Interviewer: A histidine flanked by lysines looks out from a helix of our target, enamine/imine deaminase.

The target sequence is: MKTIINTVNAPAAIGPYSQANLANGVLYISGQIPVDPATGKLVEGIEKETHQVMKNLEAILTEAGMTFKNVVKASIFLKSMDDFAVMNDIYASYLDAESFPARETVQVSCLPKNVDIEISMIAHQD

The starting minibinder, 70 residues long, is: GRRLKVEVTIRKYRSSDGKLKAFVDVRVTIDDKLVANPLEVVPLDVEGKKVRIVVEVDENGNVRIRFEVR

Folding the sequences together gives this model.
Amino acid sequence: MKTIINTVNAPAAIGPYSQANLANGVLYISGQIPVDPATGKLVEGIEKETHQVMKNLEAILTEAGMTFKNVVKASIFLKSMDDFAVMNDIYASYLDAESFPARETVQVSCLPKNVDIEISMIAHQD
Amino acid sequence: GRRLKVEVTIRKYRSSDGKLKAFVDVRVTIDDKLVANPLEVVPLDVEGKKVRIVVEVDENGNVRIRFEVR
């Protein structure tokens, strides 16, 4: 049995997906792109984009009663590996260095809405 | 009488080139409805000078974020 997680503080799900699903204490978060949930507009530039993506993830975690400390896996998709260092600095700034999740980072040909970054996460309830 | 709420969050981080920056997040609600949530990245590593971050919000929830080096 799963619980659908939904918050107005993250971009609305406007397709055949949920913002996240909670099942057996595990939260599966849909990949977040840098959409500002207040305006529905894209944020541009890798610095602002990465911050927006992390904010969107945090809002979904919070709705599920969790924080980034609960995250066990992060998947990071970049349009260009030239952005890795900037992305990594910002990503790390939201996390506890003693509790980093497992992670992959890969370069892709294209992302939804032609954004530069998308991140999905899996979190586990305490 | 409408209830205007403004929340400002500042998160510092250090880029890989050693420069210190601030992420400024402004969240504006009017009668518990989110009307604006702009963000900015501001340099903090301006040698020997102070950086003043200015957030201006009008009665309709329009927001401007800027910085001044002093």
């Amino acid at each position: 049995m799963k619980t659908i997680i939904n918050t107005v503080n993250a971009p609305a799900a406007i397709g055949p997906y949920s913002q996240a699903n909670l099942a057996n204490g595990v939260l599966y978060i849909s990949g977040q792109i840098p959409v500002d949930p207040a305006t529905g507009k894209l944020v541009e530039g890798i610095e602002k984009e990465t911050h927006q993506v992390m904010k969107n993830l945090e809002a979904i975690l919070t709705e599920a009663g969790m924080t980034f400390k609960n995250v066990v896996k992060a998947s990071i998709f970049l349009k260009s590996m030239d952005d890795f260092a900037v992305m990594n600095d910002i990503y790390a700034s939201y996390l506890d260095a003693e509790s980093f999740p497992a992670r992959e980072t890969v370069q892709v040909s294209c992302l939804p809405k032609n954004v530069d970054i998308e991140i999905s996460m899996i979190a586990h309830q305490d | 009488g409408r209830r205007l709420k403004v929340e400002v969050t500042i998160r510092k981080y250090r880029s890989s080139d050693g420069k210190l920056k601030a992420f400024v997040d402004v969240r504006v609600t009017i009668d518990d409805k989110l009307v604006a949530n702009p963000l900015e990245v501001v340099p903090l590593d301006v040698e020997g000078k102070k950086v003043r971050i200015v957030v201006e919000v009008d009665e309709n929830g329009n927001v401007r974020i800027r910085f001044e080096v002093r």

How do they meet?

Designer: The binder lays four strands across the target's His51 and neighboring helices, reaching the loops around Asn9 and Pro37. Every structure and binding effect here is a model prediction, not an experimental finding. Each variant changes the template, meaning the best binder so far.

Interviewer: The binder's Phe23, on strand 2, rests against the target's His51 and Lys55. What's the predicted binding outcome of F23A?

Designer: An improvement, so this becomes the template. Ala23 still touches His51, and the binder's Tyr13 gains a hydrogen bond to it. Removing the ring may let the sheet settle more comfortably.

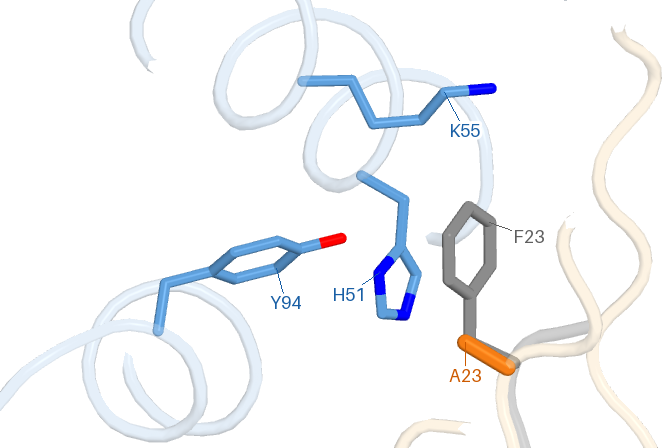
F23A beside the target's His51, Lys55 and Tyr94, with the old side chain gray, the new one orange and target residues blue. Each close-up shows one of several predicted models, with close polar atoms joined by dashes; a bond that most other predictions lack is treated as absent in the text.

Interviewer: Arg11, on strand 1, hydrogen-bonds to the backbone of the target's Ser93 and lies against Ser93 and Tyr94. Leu34, on strand 3, touches the target's Ala38. Is R11E/L34F predicted to strengthen or weaken binding?

Designer: To weaken it greatly, with no reliable bound arrangement. Either the charge reversal or the bulkier ring could be responsible.

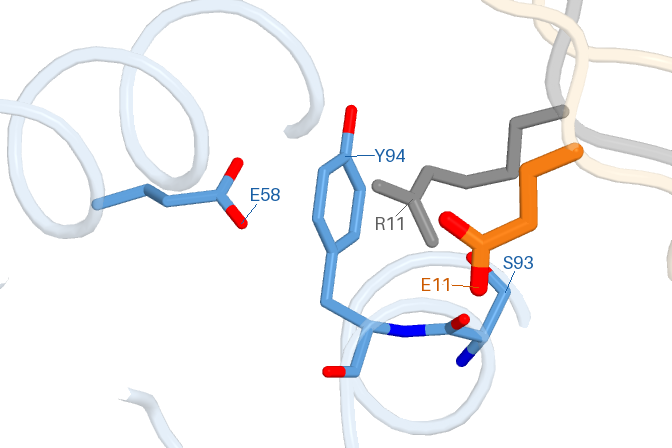
R11E overlaid on the template's pose, near the target's Glu58, Ser93 and Tyr94.

Interviewer: Could you estimate whether R11H, replacing that same arginine beside Ser93 and Tyr94, strengthens, weakens or preserves binding?

Designer: It weakens it, by this prediction. His11 keeps those contacts and adds a hydrogen bond to the Ser93 side chain, but the binder's Asn37 loses one to the target's Lys55. That distant loss may outweigh the local gain.

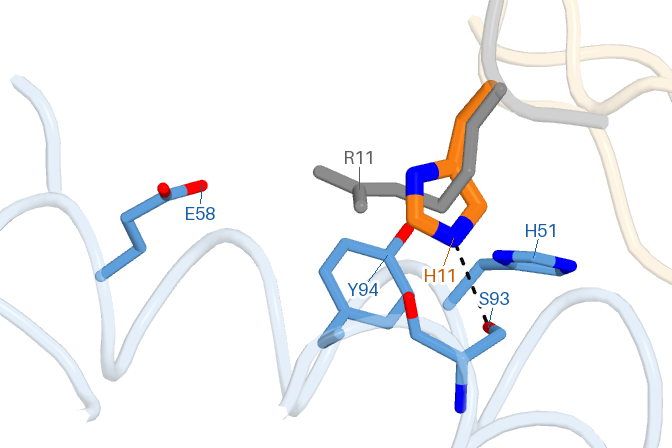
R11H among the target's His51, Glu58, Ser93 and Tyr94.

Interviewer: Ala23 and strand 4's Leu39 both touch the target's His51. What is expected of A23D/L39R relative to the template?

Designer: Binding is likely much impaired, and no convincing complex emerges. Both changes put charge where nonpolar groups meet the target, which may be costly if water is excluded.

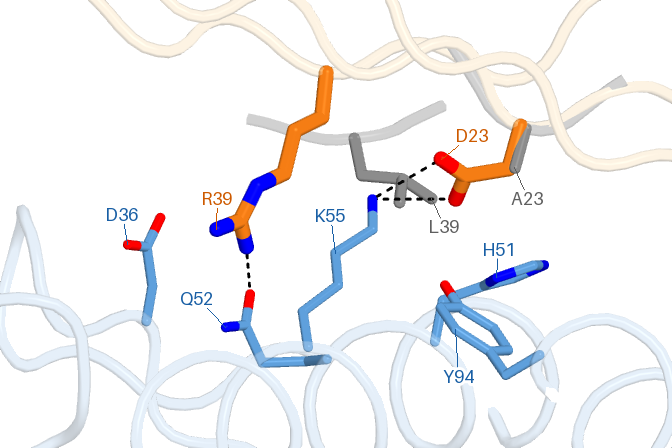
A23D/L39R near the target's His51, Gln52 and Lys55.

Interviewer: Arg11 still meets Ser93 and Tyr94, while the binder's loop residue Asn37 hydrogen-bonds to the target's Lys55. What's the predicted outcome of R11H/N37Y?

Designer: An improvement, and both changes enter the template. His11 hydrogen-bonds to Ser93 and lies against Tyr94, while Tyr37 settles on the target's Asn9 and Pro37. Since R11H alone is unfavorable, the gain points to N37Y. Aromatic rings often pack well against proline.

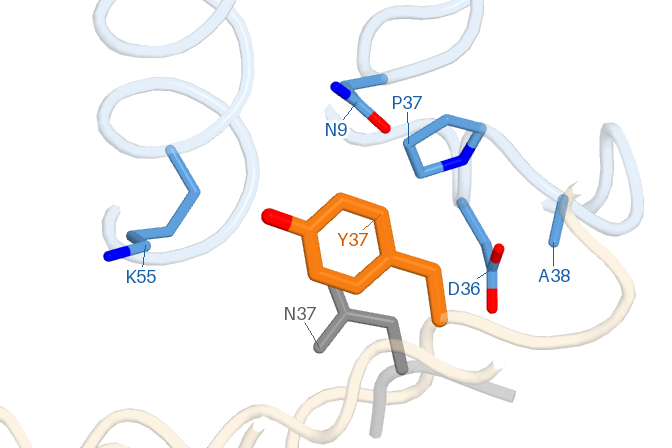
N37Y near the target's Asn9, Pro37 and Lys55.

Interviewer: Strand 3's Val35 grazes the target's Ala38, and Tyr37 covers Asn9 and Pro37. Is V35W/Y37T predicted to strengthen or weaken binding?

Designer: To weaken it sharply. Trp35 still only skims Ala38. Thr37 hydrogen-bonds to the target's Asp36 but gives up the ring's packing, plausibly a poor trade, though the tryptophan may share the blame.

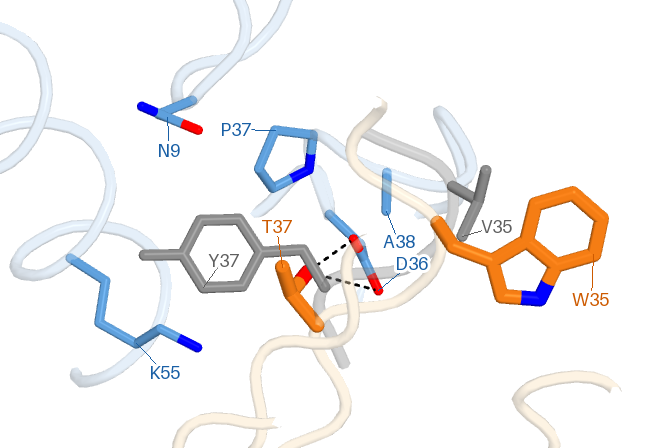
V35W/Y37T by the target's Asn9, Asp36, Pro37 and Ala38.

Interviewer: Ala23 touches His51, and the binder's Ala36 brushes the target's Ala38. What's your best estimate for A23L/A36G?

Designer: Much weaker binding, by this estimate. Leu23 reaches His51 and Lys55, as phenylalanine did, and the binder's Leu39 again sits away from His51. That suggests bulk at 23 is unwelcome, although Gly36 could also loosen its strand.

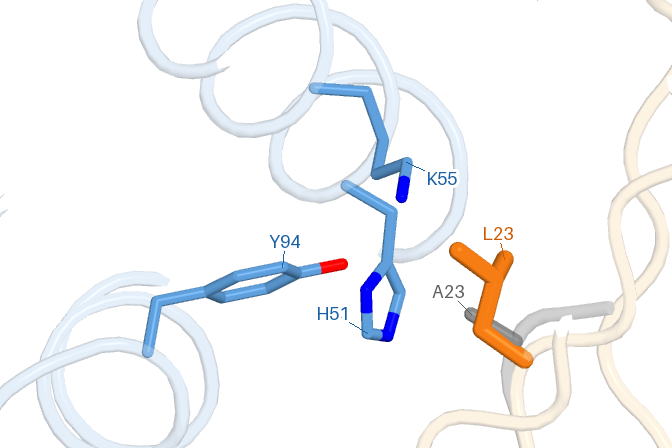
A23L beside the target's His51, Lys55 and Tyr94.

Interviewer: The binder's Asp17, in a loop, has no lasting target contact, and strand 2's Asp25 lies against Lys55. What is expected of D17E/D25W?

Designer: Binding is likely improved, and both changes carry forward. Trp25 spans the target's His51, Lys55 and Tyr94, while Glu17 stays clear. The broad indole probably helps by covering the rings and lysine's hydrocarbon stem, but neither change appears alone.

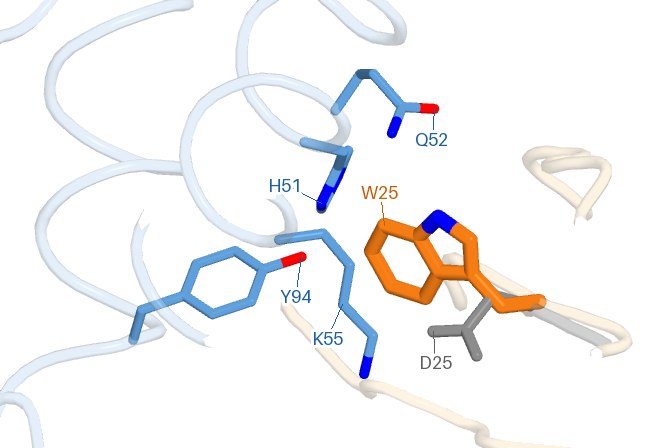
D25W among the target's His51, Gln52, Lys55 and Tyr94.

Interviewer: Strand 2's Arg27 hydrogen-bonds to the target's Asn9, and strand 4's Glu40 forms a salt bridge with its Lys48. What's the predicted outcome of R27T/E40R?

Designer: A large reduction, with no dependable placement on the target. Threonine may be too short to reach Asn9, and Arg40 would face a like charge.

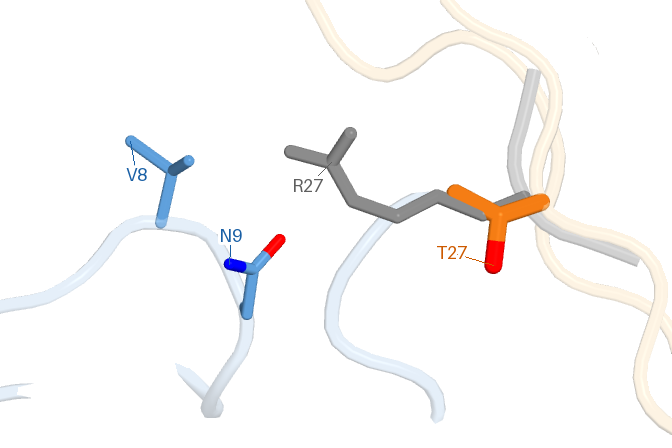
R27T overlaid on the template's pose, near the target's Val8 and Asn9.

Interviewer: His11 hydrogen-bonds to the target's Ser93 and nestles against it and Tyr94. Is H11F predicted to strengthen or weaken binding?

Designer: To weaken it severely; the binder finds no credible pose. Phenylalanine offers a ring but cannot make that hydrogen bond, so packing alone seems insufficient.

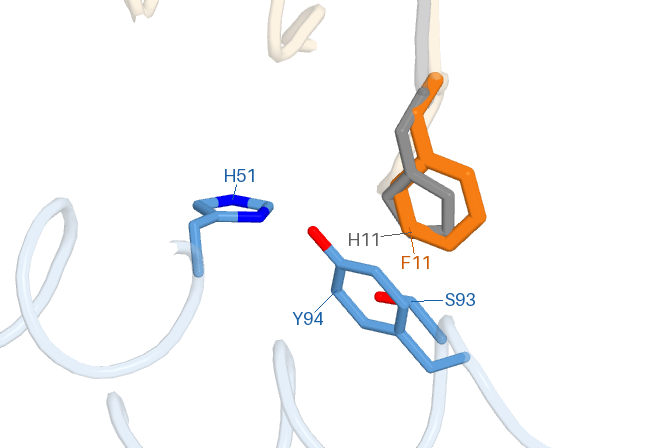
H11F near the target's His51, Ser93 and Tyr94.

Interviewer: And your estimate for H11N, replacing the same histidine at Ser93 and Tyr94?

Designer: Far weaker binding, by this estimate. Asn11 keeps a hydrogen bond to Ser93 but loses the packing, and the binder's Trp25 goes from resting on Tyr94 to hydrogen-bonding with it. The position appears to need both polarity and contact surface.

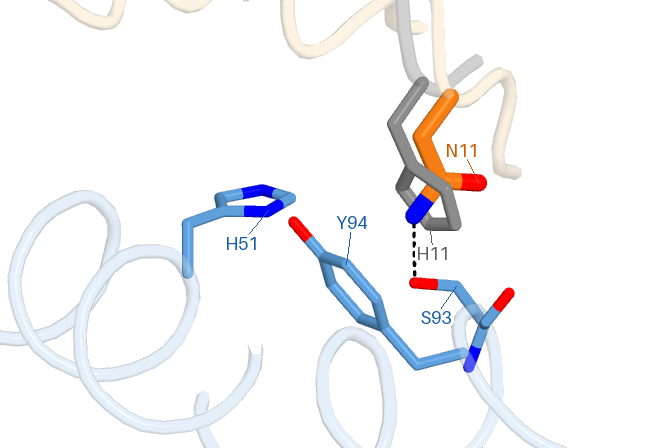
H11N near the target's His51, Ser93 and Tyr94.

Interviewer: Leu39 now leans on the target's Lys48, and Glu40 pairs with its charge. What is expected of L39K/E40S?

Designer: Binding is likely badly impaired, and no trustworthy complex forms. Together the changes remove an acid and add a positive charge near Lys48, so repulsion is a reasonable guess.

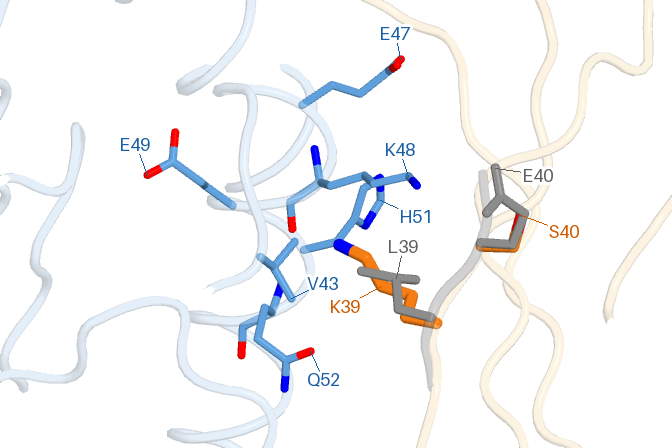
L39K/E40S overlaid on the template's pose, near the target's Glu47, Lys48 and Gln52.

Interviewer: What's the predicted outcome of H11R, swapping the histidine at Ser93 and Tyr94 back to the original residue?

Designer: A large reduction. Arg11 touches Tyr94 and forms a salt bridge with the target's Glu58, but loses Ser93 and approaches the positive Lys55. Arginine outperforms histidine in the earlier template, so the preference seems to depend on context, perhaps the neighboring Trp25.

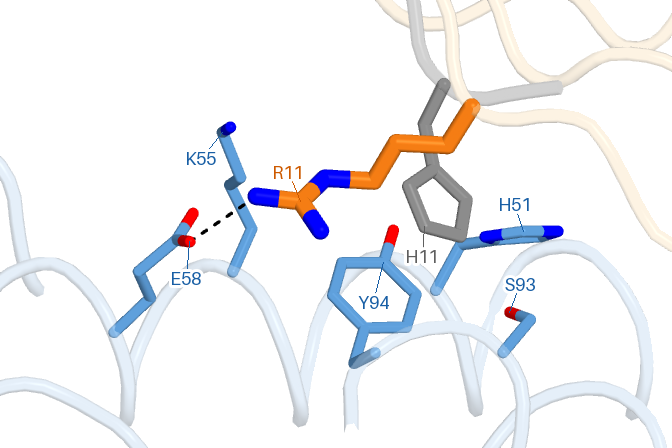
H11R among the target's Lys55, Glu58, Ser93 and Tyr94.

Interviewer: Arg27 hydrogen-bonds to Asn9, and strand 4's Val41 touches the target's Glu47. Is R27D/V41M predicted to strengthen or weaken binding?

Designer: To weaken it greatly. Met41 spreads over Glu47, Lys48 and His51, but Asp27 hardly reaches Asn9, and Trp25 slips off Tyr94. Either the lost hydrogen bond or crowding by methionine could explain it.

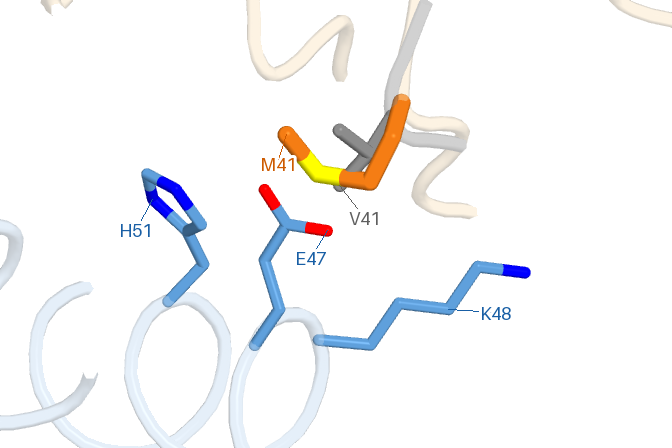
V41M beside the target's Glu47, Lys48 and His51.

Interviewer: Strand 1's Arg14 just skims the target's Asp89, and Tyr37 rests on Asn9 and Pro37. Your best estimate for R14Q/Y37R?

Designer: Much weaker binding, by this estimate. Gln14 remains marginal. Arg37 touches Pro37 and hydrogen-bonds to the target's Asn56 and the backbone of Asn9, so the contacts don't readily explain the drop. Losing the ring or the charge at 14 may matter.

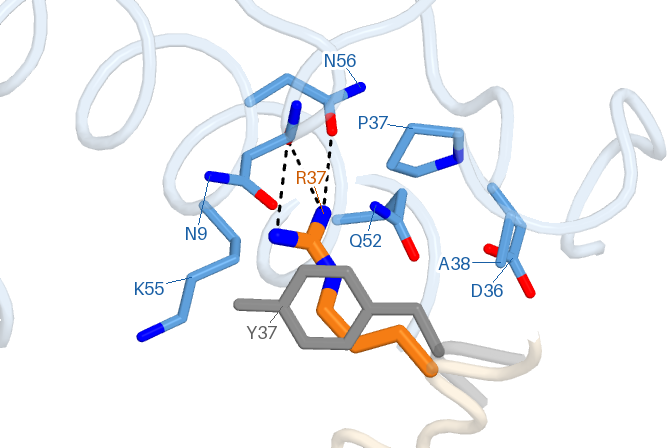
Y37R near the target's Asn9, Pro37 and Asn56.

Interviewer: Trp25 covers His51, Lys55 and Tyr94, while the binder's loop residue Pro38 grazes the target's Asp36. What is expected of W25Q/P38T?

Designer: Binding is likely impaired. Gln25 retains only Lys55, Thr38 makes no persistent contact, and Arg27 loses its hydrogen bond to Asn9. That fits a role for the indole, though removing proline could also relax the loop.

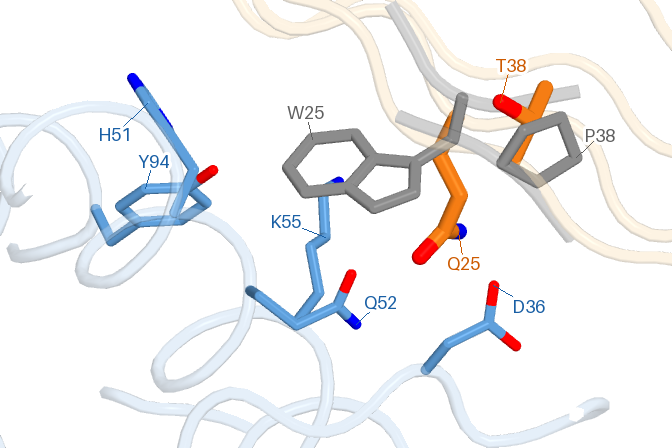
W25Q/P38T near the target's Asp36, His51, Lys55 and Tyr94.

Interviewer: Glu40 has its salt bridge with the target's Lys48. What's the predicted outcome of E40M?

Designer: A reduction. Met40 finds no stable partner, and Trp25 loses its packing on Tyr94. This single change suggests that the charge pair helps hold the sheet in position.

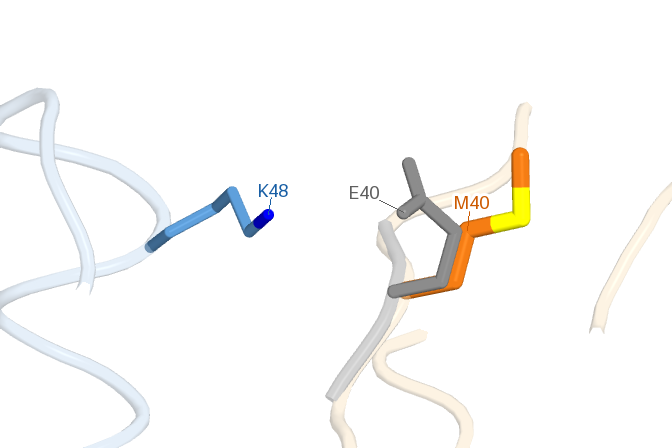
E40M beside the target's Lys48.

Interviewer: Which design comes out best overall?

Designer: The one carrying R11H/D17E/F23A/D25W/N37Y. It is predicted to bind far better than the starting design, with a confidently modelled interface.

Its sequence is: GRRLKVEVTIHKYRSSEGKLKAAVWVRVTIDDKLVAYPLEVVPLDVEGKKVRIVVEVDENGNVRIRFEVR

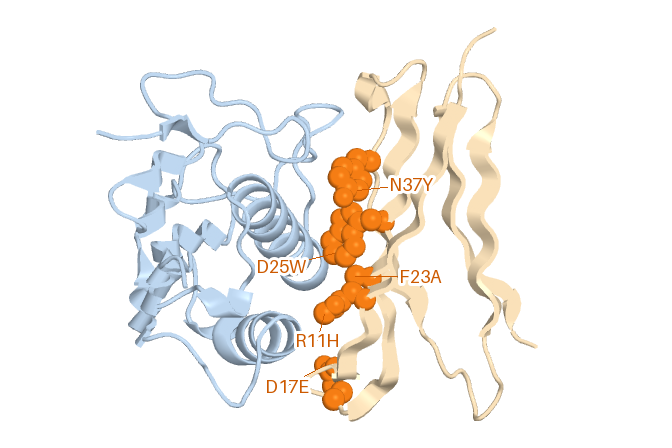
The final complex, with the target pale blue, the binder pale orange and side chains that differ from the start as orange spheres.

Interviewer: So what does this target want from a binder?

Designer: The predictions favor a small residue at binder position 23, against the target's His51, beside a broad aromatic at 25 covering His51, Lys55 and Tyr94. In that setting, they favor histidine at 11, both hydrogen-bonding to Ser93 and packing on Tyr94. Tyrosine suits 37, over the target's Asn9 and Pro37, and an acid suits 40, facing Lys48.

The best design also keeps Tyr13, Lys21 and Val41 around the target's Glu47, Arg27 reaching Asn9, Leu34 on Ala38 and Leu39 on Lys48, though no variant changes any of those alone.

The predictions discourage bulk at 23 and a residue at 11 that only packs or only hydrogen-bonds. More tentatively, since the evidence comes from paired changes, they argue against charge at 23, positive charge at 39 or 40, a short side chain at 27, and trading the rings at 25 and 37 for polar residues.